A binder approaching a surface of strands and loops faces a problem of chemical bookkeeping. Covering nonpolar atoms is favorable, but any polar group covered along with them gives up its water and needs a new partner at the right distance and angle. Here the surface belongs to the CS1 type fimbrial major subunit from Stenotrophomonas, and the binder is a helical miniprotein of 69 residues.

Target sequence, possibly a single domain of the protein: MKAQGRKAMLALVLAAASTSAHAMHAEIKVWADVDTTLALLKPDGSPLYDQVQLSFNPGTGLLMPWSAPVRVFSNDTGKDVAVRLANAARLLPVVAAPGAKPVPLDVKLNGQLLGTTGQLYPAGDLFDGVVPGASIVMPLAIAHGSDLPSTAPDPITAAGLYEGTVSIILAQLTAAP

Starting binder: QSKKERFKKQFQEILDIYKESGGEEFNESFEEFIKILFKDAGSSNYSDFKVTPENYEEMEKYIDKLLEQ

Modelled complex:
């Protein structure tokens, strides 16, 4: 008996542990559509995450929150920034199944909930001059949301892969005349 | 706002999220965020920062220590 039997037994143990991996998965690609004067980036200036996977808690039926630090980079730190989503943030079931429905997501930047209308970030709150051309570091957070404000999220009851895209749009503002 | 006031405001906002989430899933993101805040403040001690149940009540002391470099 060669070493293959030993490796096969270790693989069987790992395979048994992987049966719990049939939990529902949520995958979110996070990107920003910005003009050439603004960017939403990781704190070191590298591109944002291509994909984010939200873990599922079968005990609550809810997705676990995810967050990460980001900065706004700007060619003019004297201007306010408006931030919005291109579309309502949600995950959709990839395969239709009984009880499978869209999962709304809350997307927050620096504690402010983003929607399809602009959320104002005043320049004086964003830019402190510590990192040139860059804002303070801020949390970008994605969580299981609700269709209505101040209501509890609906648990996910249909197993399967859920996917969606969070598209963040930034714009520089000038002072109103 | 002074740099320390902005740091404490942002730290408090993140800590509130951590407490709301029950603590465990947020620990890695919270630690990453705090490391970057300390790096912006010029502190060399940020790499060893950890949040544990035992040091929640002493968190302000840990922040002050790390800001002193």
């Amino acid at each position: 008996m060669k070493a293959q039997g030993r490796k096969a037994m270790l693989a069987l143990v790992l395979a048994a542990a992987s049966t719990s991996a049939h939990a529902m998965h949520a995958e979110i690609k996070v990107w920003a559509d910005v003009d050439t004067t603004l960017a939403l980036l990781k704190p070191d200036g590298s591109p944002l995450y291509d994909q984010v996977q939200l873990s599922f808690n079968p005990g609550t039926g809810l997705l676990m929150p995810w967050s990460a630090p980001v900065r706004v980079f700007s060619n003019d730190t004297g201007k306010d920034v408006a931030v919005r989503l291109a579309n309502a943030a949600r995950l959709l079931p990839v395969v239709a199944a009984p009880g499978a429905k869209p999962v709304p997501l809350d997307v927050k930047l620096n504690g402010q909930l983003l929607g399809t209308t602009g959320q104002l970030y005043p320049a004086g709150d964003l830019f402190d001059g510590v990192v040139p051309g860059a804002s303070i570091v801020m949390p970008l957070a994605i969580a299981h949301g609700s269709d209505l404000p101040s209501t509890a999220p609906d648990p996910i009851t249909a197993a399967g892969l859920y996917e969606g895209t969070v598209s963040i749009i930034l714009a520089q503002l000038t002072a109103a005349p | 706002q002074s740099k320390k006031e902005r740091f404490k405001k942002q730290f408090q906002e993140i800590l509130d999220i951590y407490k709301e989430s029950g603590g465990e899933e947020f620990n890695e993101s919270f630690e990453e965020f705090i490391k970057i805040l300390f790096k912006d403040a010029g502190s060399s001690n940020y790499s060893d920062f950890k949040v544990t149940p035992e040091n929640y009540e002493e968190m302000e002391k840990y922040i002050d220590k790390l800001l002193e470099q």

All structures and binding outcomes described here come from computation, and none is an experimental measurement. Each mutant is made from, and compared with, the best design so far, called the template. The first template is the starting binder, which has no reliably predicted position on the target.

## Mutant 1: Gln10Ser, Glu13His, Glu25Met and Ile36Ser

With Gln10Ser and Glu13His in the binder's first helix, and Glu25Met and Ile36Ser in its second, the mutant scores below the template. The edits remove two negative charges and shorten two other side chains to serine. Neither design docks convincingly, so there are no contacts to explain the decline, and no single edit can be blamed. All four are dropped.

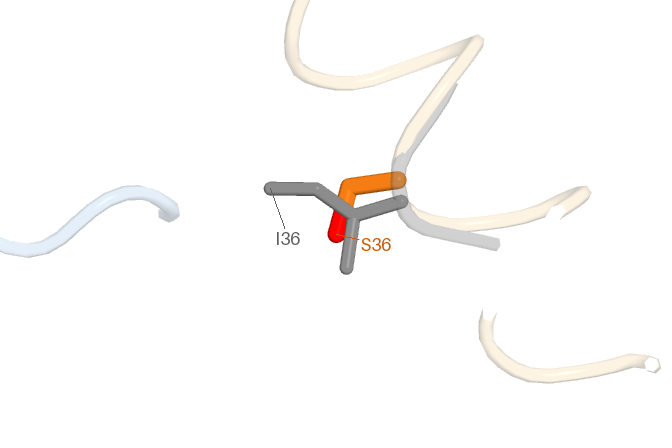
Ile36Ser is shown with the old binder laid onto the new pose and no target residue near enough to draw; in the close-ups, old side chains are gray, new ones orange and target residues blue. The close-ups each come from a single predicted structure, whose polar contacts are dashed; only those that persist from model to model count as bonds in the text.

## Mutant 2: Glu32Val

Glu32Val, in the second helix, is predicted to bind worse. A flexible, charged side chain gives way to a branched nonpolar one that is generally less comfortable in a helix. That may contribute, but with the binding arrangement uncertain before and after, the cause is unresolved. Glu32 stays.

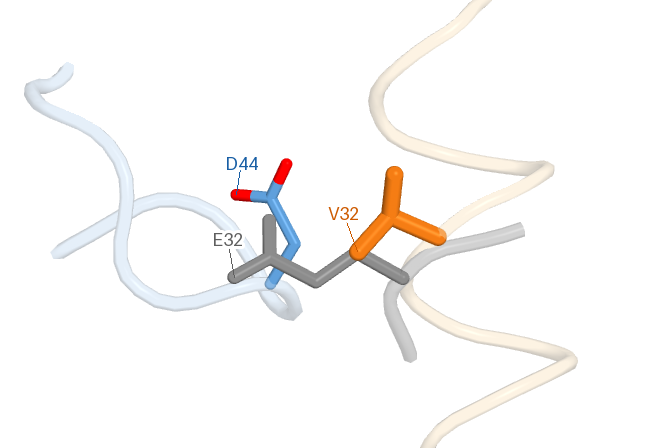
Glu32Val is shown near the target's Asp44, with the old binder laid onto the new pose.

## Mutant 3: Leu37Gly

Leu37Gly, farther along the same helix, scores below the template. Glycine removes the leucine's nonpolar bulk and makes the backbone more flexible, which could weaken the helix. Again there is no trustworthy model of the complex to check this against, and the leucine is retained.

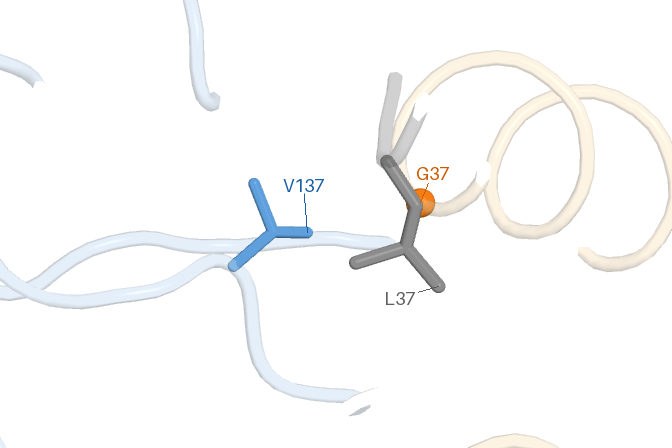
Leu37Gly is shown with the target's Val137.

## Mutant 4: Glu13Ile

The single edit Glu13Ile, in the first helix, is predicted to bind far better. The binder now takes up a defined position, with Ile13 resting against the target's Asn110 and Pro139.

A proline ring offers a hydrocarbon surface and nothing to compensate a buried carboxylate. The likely inference is that glutamate is costly to bring against this spot, whereas isoleucine gains by covering it. The more polar histidine yielded no defined complex in mutant 1, although other edits accompanied it. The Ile13 mutant becomes the template.

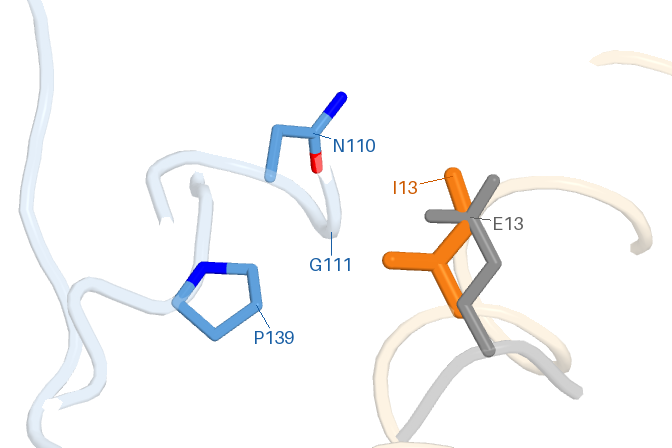
Glu13Ile is shown with the target's Asn110, Gly111 and Pro139.

## Mutant 5: Gln10Gly, Tyr18Phe, Ser21Leu and Glu32Val

Combining Gln10Gly, Tyr18Phe, Ser21Leu and Glu32Val gives a mutant that scores far below the template and no longer docks reliably.

All four original residues touch the target. In the first helix, Gln10 hydrogen-bonds to the target's Asn110 and the backbone of Val137 while lying against Ile136, and Tyr18 hydrogen-bonds to the target's Ser67. Ser21, in the following loop, meets the target's Pro65, and Glu32 meets its Pro69. Glycine and phenylalanine cannot supply those side-chain hydrogen bonds, a plausible source of the loss, but the four effects cannot be separated. The template is unchanged.

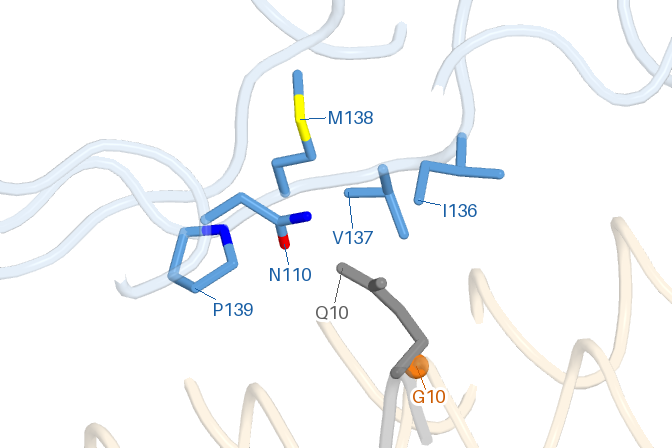
Gln10Gly is shown with the target's Asn110, Ile136, Val137, Met138 and Pro139.

## Mutant 6: Gln10Lys, Ile17Leu, Glu32Gly and Phe33Ile

Gln10Lys, Ile17Leu, Glu32Gly and Phe33Ile together are predicted to bind far worse, and the binder's placement again becomes uncertain.

In the template, Ile17 of the first helix lies against the target's Pro139 and Ala141. Phe33, in the second helix, spreads over the target's Ala68, Pro69, Val137, Met138 and Pro139, a broad nonpolar patch that isoleucine may be too small to cover. The mutant also replaces the amide of Gln10 and removes the side chain that Glu32 lays on the target's Pro69. Any of these changes could be responsible, and none is kept.

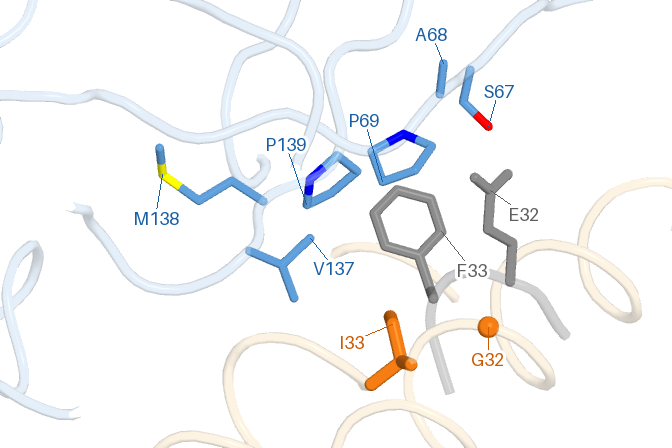
Phe33Ile and Glu32Gly are shown with the target's Ser67 to Pro69 and Val137 to Pro139, the mutant being laid onto the earlier design's pose.

## Mutant 7: Ser29Asn

Ser29Asn, in the second helix, scores about level with the template. The binder's serine hydrogen-bonds to the backbone of the target's Ser67. Asparagine preserves that bond and adds contact with Ser67 and Ala68. Either small polar side chain appears able to serve this strand, and the extra contact brings no evident gain. Ser29 remains in the template.

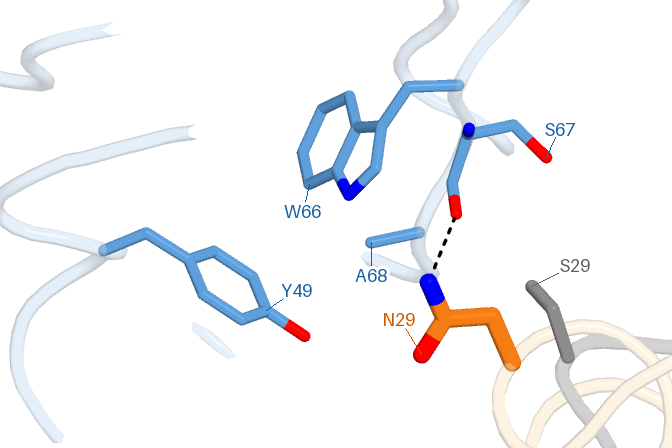
Ser29Asn is shown with the target's Tyr49, Trp66, Ser67 and Ala68.

## Mutant 8: Ile14Ala

Ile14Ala, in the first helix, is predicted to bind better. The isoleucine touches the target's Pro139, whereas the alanine has no persistent contact with the target, so the contacts alone do not explain the improvement. Alanine favors helices, and its small size may let neighboring residues settle more comfortably, but both ideas are conjecture. Ala14 is carried forward.

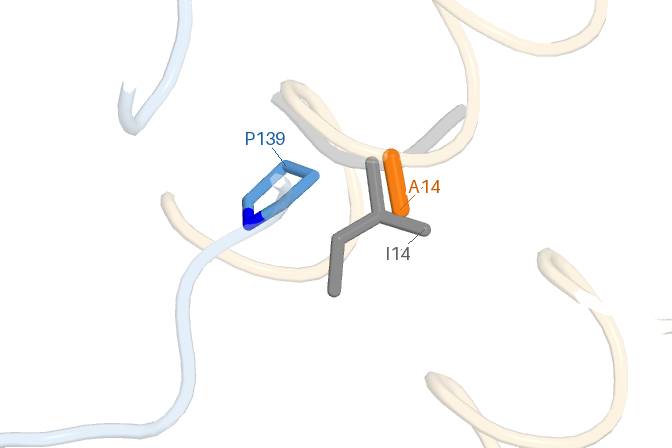
Ile14Ala is shown with the target's Pro139.

## Mutant 9: Gly23Thr, Phe26Asn, Ser29Asn and Ala41Leu

A mutant carrying Gly23Thr, Phe26Asn, Ser29Asn and Ala41Leu scores above the template.

The binder's Gly23, in the loop, and Phe26, in the second helix, have no lasting contact with the target. After the edits, Thr23 touches the target's Met64, while Asn26 hydrogen-bonds to the backbone of Pro65 and Ser67 and lies against Trp66. Asn29 keeps the bond to the target's Ser67 backbone, gives up the serine's bond to that residue's side chain, and touches Ala68. Position 41, in the second helix, has no steady contact as either alanine or leucine. Elsewhere, the binder's Tyr18 gains hydrogen bonds to the target's Ser67, while its Glu20 loses a salt bridge to the target's Lys108.

An amide can both donate and accept hydrogen bonds, so asparagine is well suited to exposed backbone. Better pairing along this stretch is a reasonable explanation, but no edit can be credited individually, and Ser29Asn alone made little difference in an earlier template. All four enter the new template.

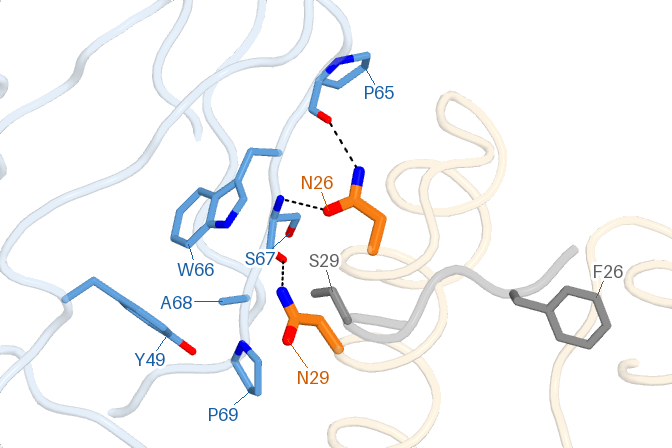
Ser29Asn and Phe26Asn are shown with the target's Tyr49 and Pro65 to Pro69.

## Mutant 10: Glu68Asp

With Glu68Asp, in the binder's third helix, predicted binding is essentially unchanged. The edit keeps the negative charge and shortens the side chain by a methylene group. Neither residue engages the target consistently, which fits the neutral result. The template keeps Glu68.

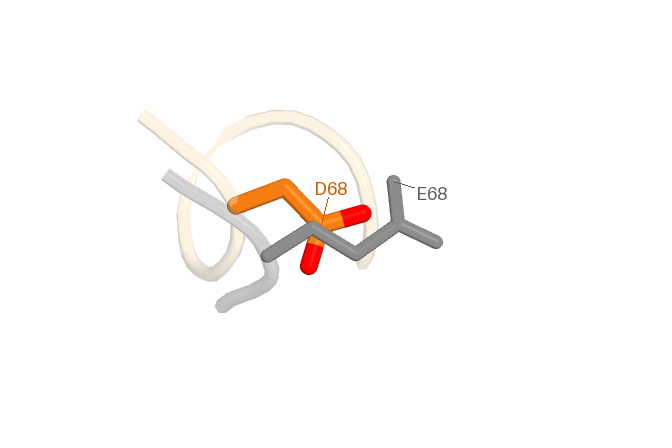
Glu68Asp is shown with no target residue close enough to be drawn.

## Mutant 11: Ile63Leu

Ile63Leu, also in the third helix, scores below the template. Neither isomer makes regular contact with the target, and the only change noted at the interface is an added contact between the binder's Asn29 and the target's Ser67, which does not account for a decline. The different branching may disturb the binder's own packing. Ile63 stays.

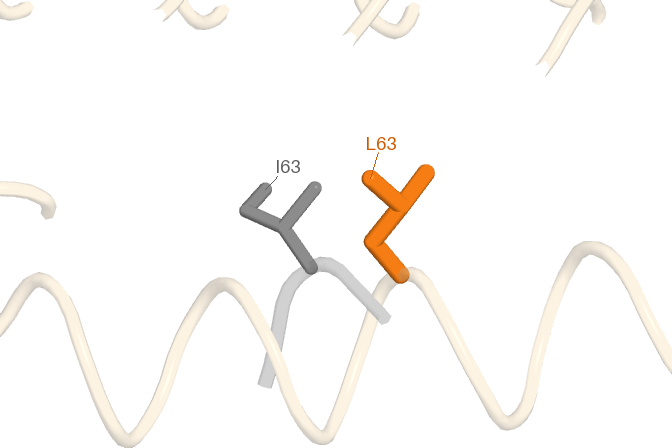
Ile63Leu is shown with the old binder laid onto the new pose and no target residue within drawing range.

## Mutant 12: Phe33Tyr

Phe33Tyr is predicted to bind worse. Both rings cover the target's Pro69, Val137, Met138 and Pro139, but the added hydroxyl finds no hydrogen-bonding partner on the target. The binder's Tyr18 also loses its hydrogen bonds and packing with the target's Ser67. New contacts from the binder's Arg6, Glu25 and Asn29, to the target's Asp125, Trp66 and Ser67 respectively, evidently do not compensate.

The patch seems to prefer a wholly nonpolar ring, perhaps because making room for the hydroxyl shifts the rest of the interface. Phe33 is retained.

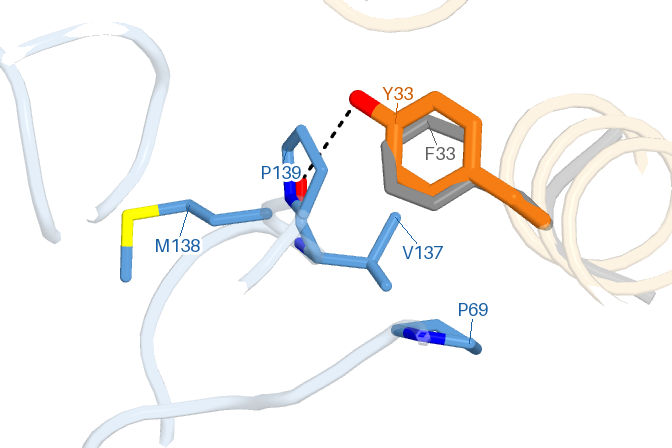
Phe33Tyr is shown with the target's Pro69, Val137, Met138 and Pro139.

## Mutant 13: Asp40Gln

Asp40Gln, late in the second helix, scores far below the template. The aspartate forms a salt bridge with the target's Arg71 and touches Val130. Glutamine keeps the Val130 contact but, being neutral, cannot form the salt bridge. The binder's Ile36 also slips off the target's Pro69, while Glu25 and Asn29 gain contact with the target's Trp66 and Ser67.

The size of the drop suggests that the charge pair anchors this end of the helix, and that polarity alone is no substitute. The edit is discarded.

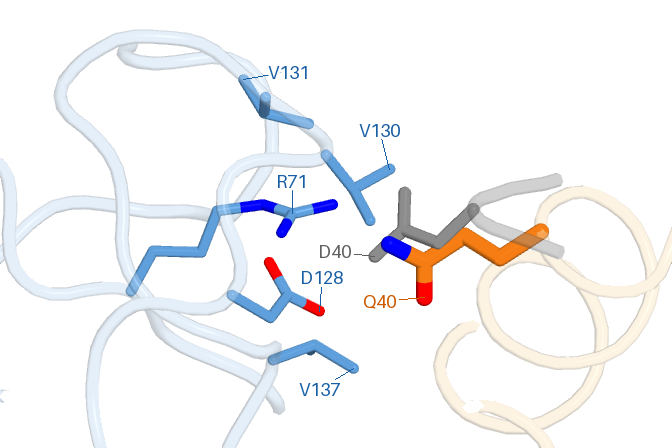
Asp40Gln is shown with the target's Arg71, Asp128, Val130, Val131 and Val137.

## Mutant 14: Gln10Lys

Tried by itself, Gln10Lys is predicted to bind far worse. Lysine still lies against the target's Ile136 and forms a new salt bridge with Asp128, but glutamine's hydrogen bonds to the target's Asn110 and Val137 backbone disappear. The binder's Arg6 loses its own contact with Asp128, and Asn29 gains one with the target's Ser67.

Lysine can donate hydrogen bonds but cannot accept them, and it reaches farther than glutamine. A well-placed amide thus appears to be worth more here than a new charge pair. This agrees with mutants 5 and 6, which both lacked Gln10. The glutamine stays.

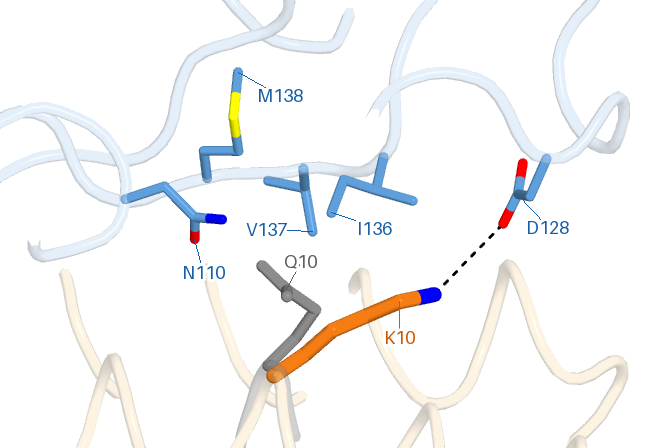
Gln10Lys is shown with the target's Asn110, Asp128, Ile136, Val137 and Met138.

## Mutant 15: Tyr18Pro

Tyr18Pro, in the first helix, scores far below the template. The tyrosine lies against the target's Ser67 and hydrogen-bonds to its side chain and to the backbone of Ser67 and Ala68. Proline does none of this and only grazes the target's Pro65. The binder's Ile17 picks up contact with Ser67, while Thr23 leaves the target's Met64.

The lost hydrogen bonds probably matter, though proline's tendency to disrupt helices could add to the damage. The template keeps Tyr18.

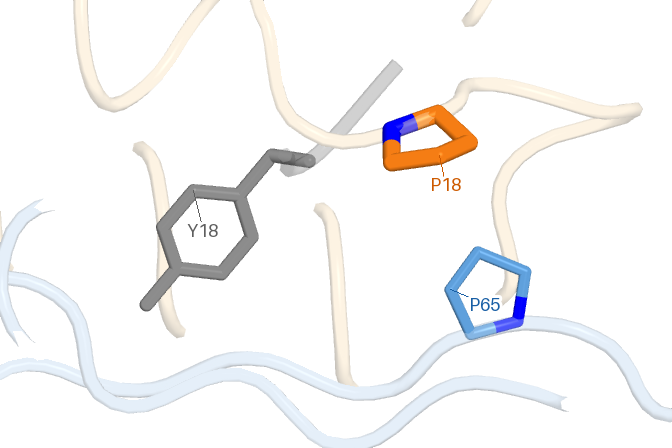
Tyr18Pro is shown with the target's Pro65, the old binder being laid onto the new pose.

## Mutant 16: Tyr18Arg

Tyr18Arg is predicted to bind far worse than the template. Arginine is long, polar and at home in a helix, yet it finds no stable contact with the target in place of the tyrosine's. The first helix also seems to shift: the binder's Arg6, Gln10 and Ile17 lose their links to the target's Asp128, Asn110 and Pro139, respectively. Its Ile13, Ile17 and Glu25 instead gain contacts with the target's Gly111, Ser67 and Trp66.

Since arginine and proline both fare badly, helix disruption is unlikely to be the whole explanation. The position appears to need a hydroxyl held against the target's strand by a rigid ring, a reading consistent with mutant 5, which included Tyr18Phe. The edit is not kept.

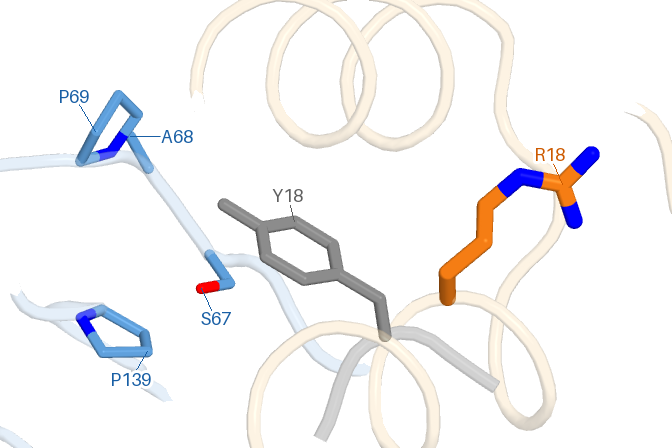
Tyr18Arg is shown with the target's Ser67, Ala68, Pro69 and Pro139.

## The resulting design

The best design overall is mutant 9, which carries Glu13Ile, Ile14Ala, Gly23Thr, Phe26Asn, Ser29Asn and Ala41Leu. It is predicted to bind far better than the starting binder, and its interface is modelled with confidence.

Final binder: QSKKERFKKQFQIALDIYKESGTEENNENFEEFIKILFKDLGSSNYSDFKVTPENYEEMEKYIDKLLEQ

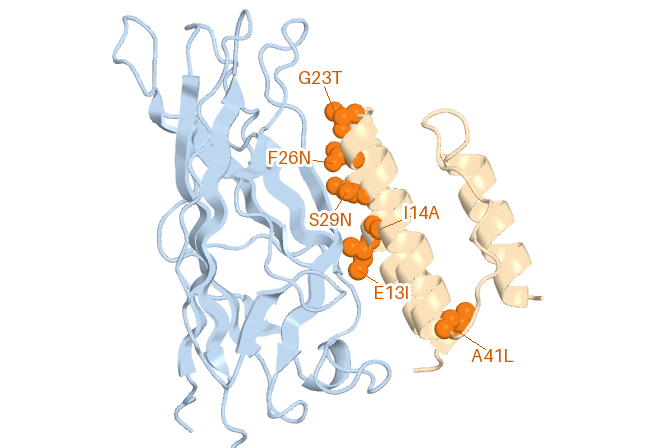
The whole final complex is shown with the target in pale blue, the binder in pale orange and the side chains that differ from the start as orange spheres.

## What the target wants

The predictions favor nonpolar cover for the patch formed by the target's Pro69, Val137 and Pro139. The binder's Ile13 and Phe33 have the clearest support, with Ile17, Ile36 and Leu37 completing the cover in the model. More bulk is not always helpful, since alanine is preferred to isoleucine at binder position 14.

Around this patch, the predictions favor closely matched polar partners: Gln10 for the target's Asn110 and Val137 backbone, Tyr18 for its Ser67 and Ala68, and a negative charge at binder position 40 for its Arg71. The binder's Asn26 and Asn29 suit the backbone from the target's Pro65 to Ser67, although Asn26 was tested only in combination and serine did about as well at position 29.

The choices to avoid, on these predictions, are glutamate at binder position 13, a ring hydroxyl at 33, neutral glutamine at 40, lysine at 10, and proline or arginine at 18. Even away from the interface, a conservative edit such as Ile63Leu can lower predicted binding.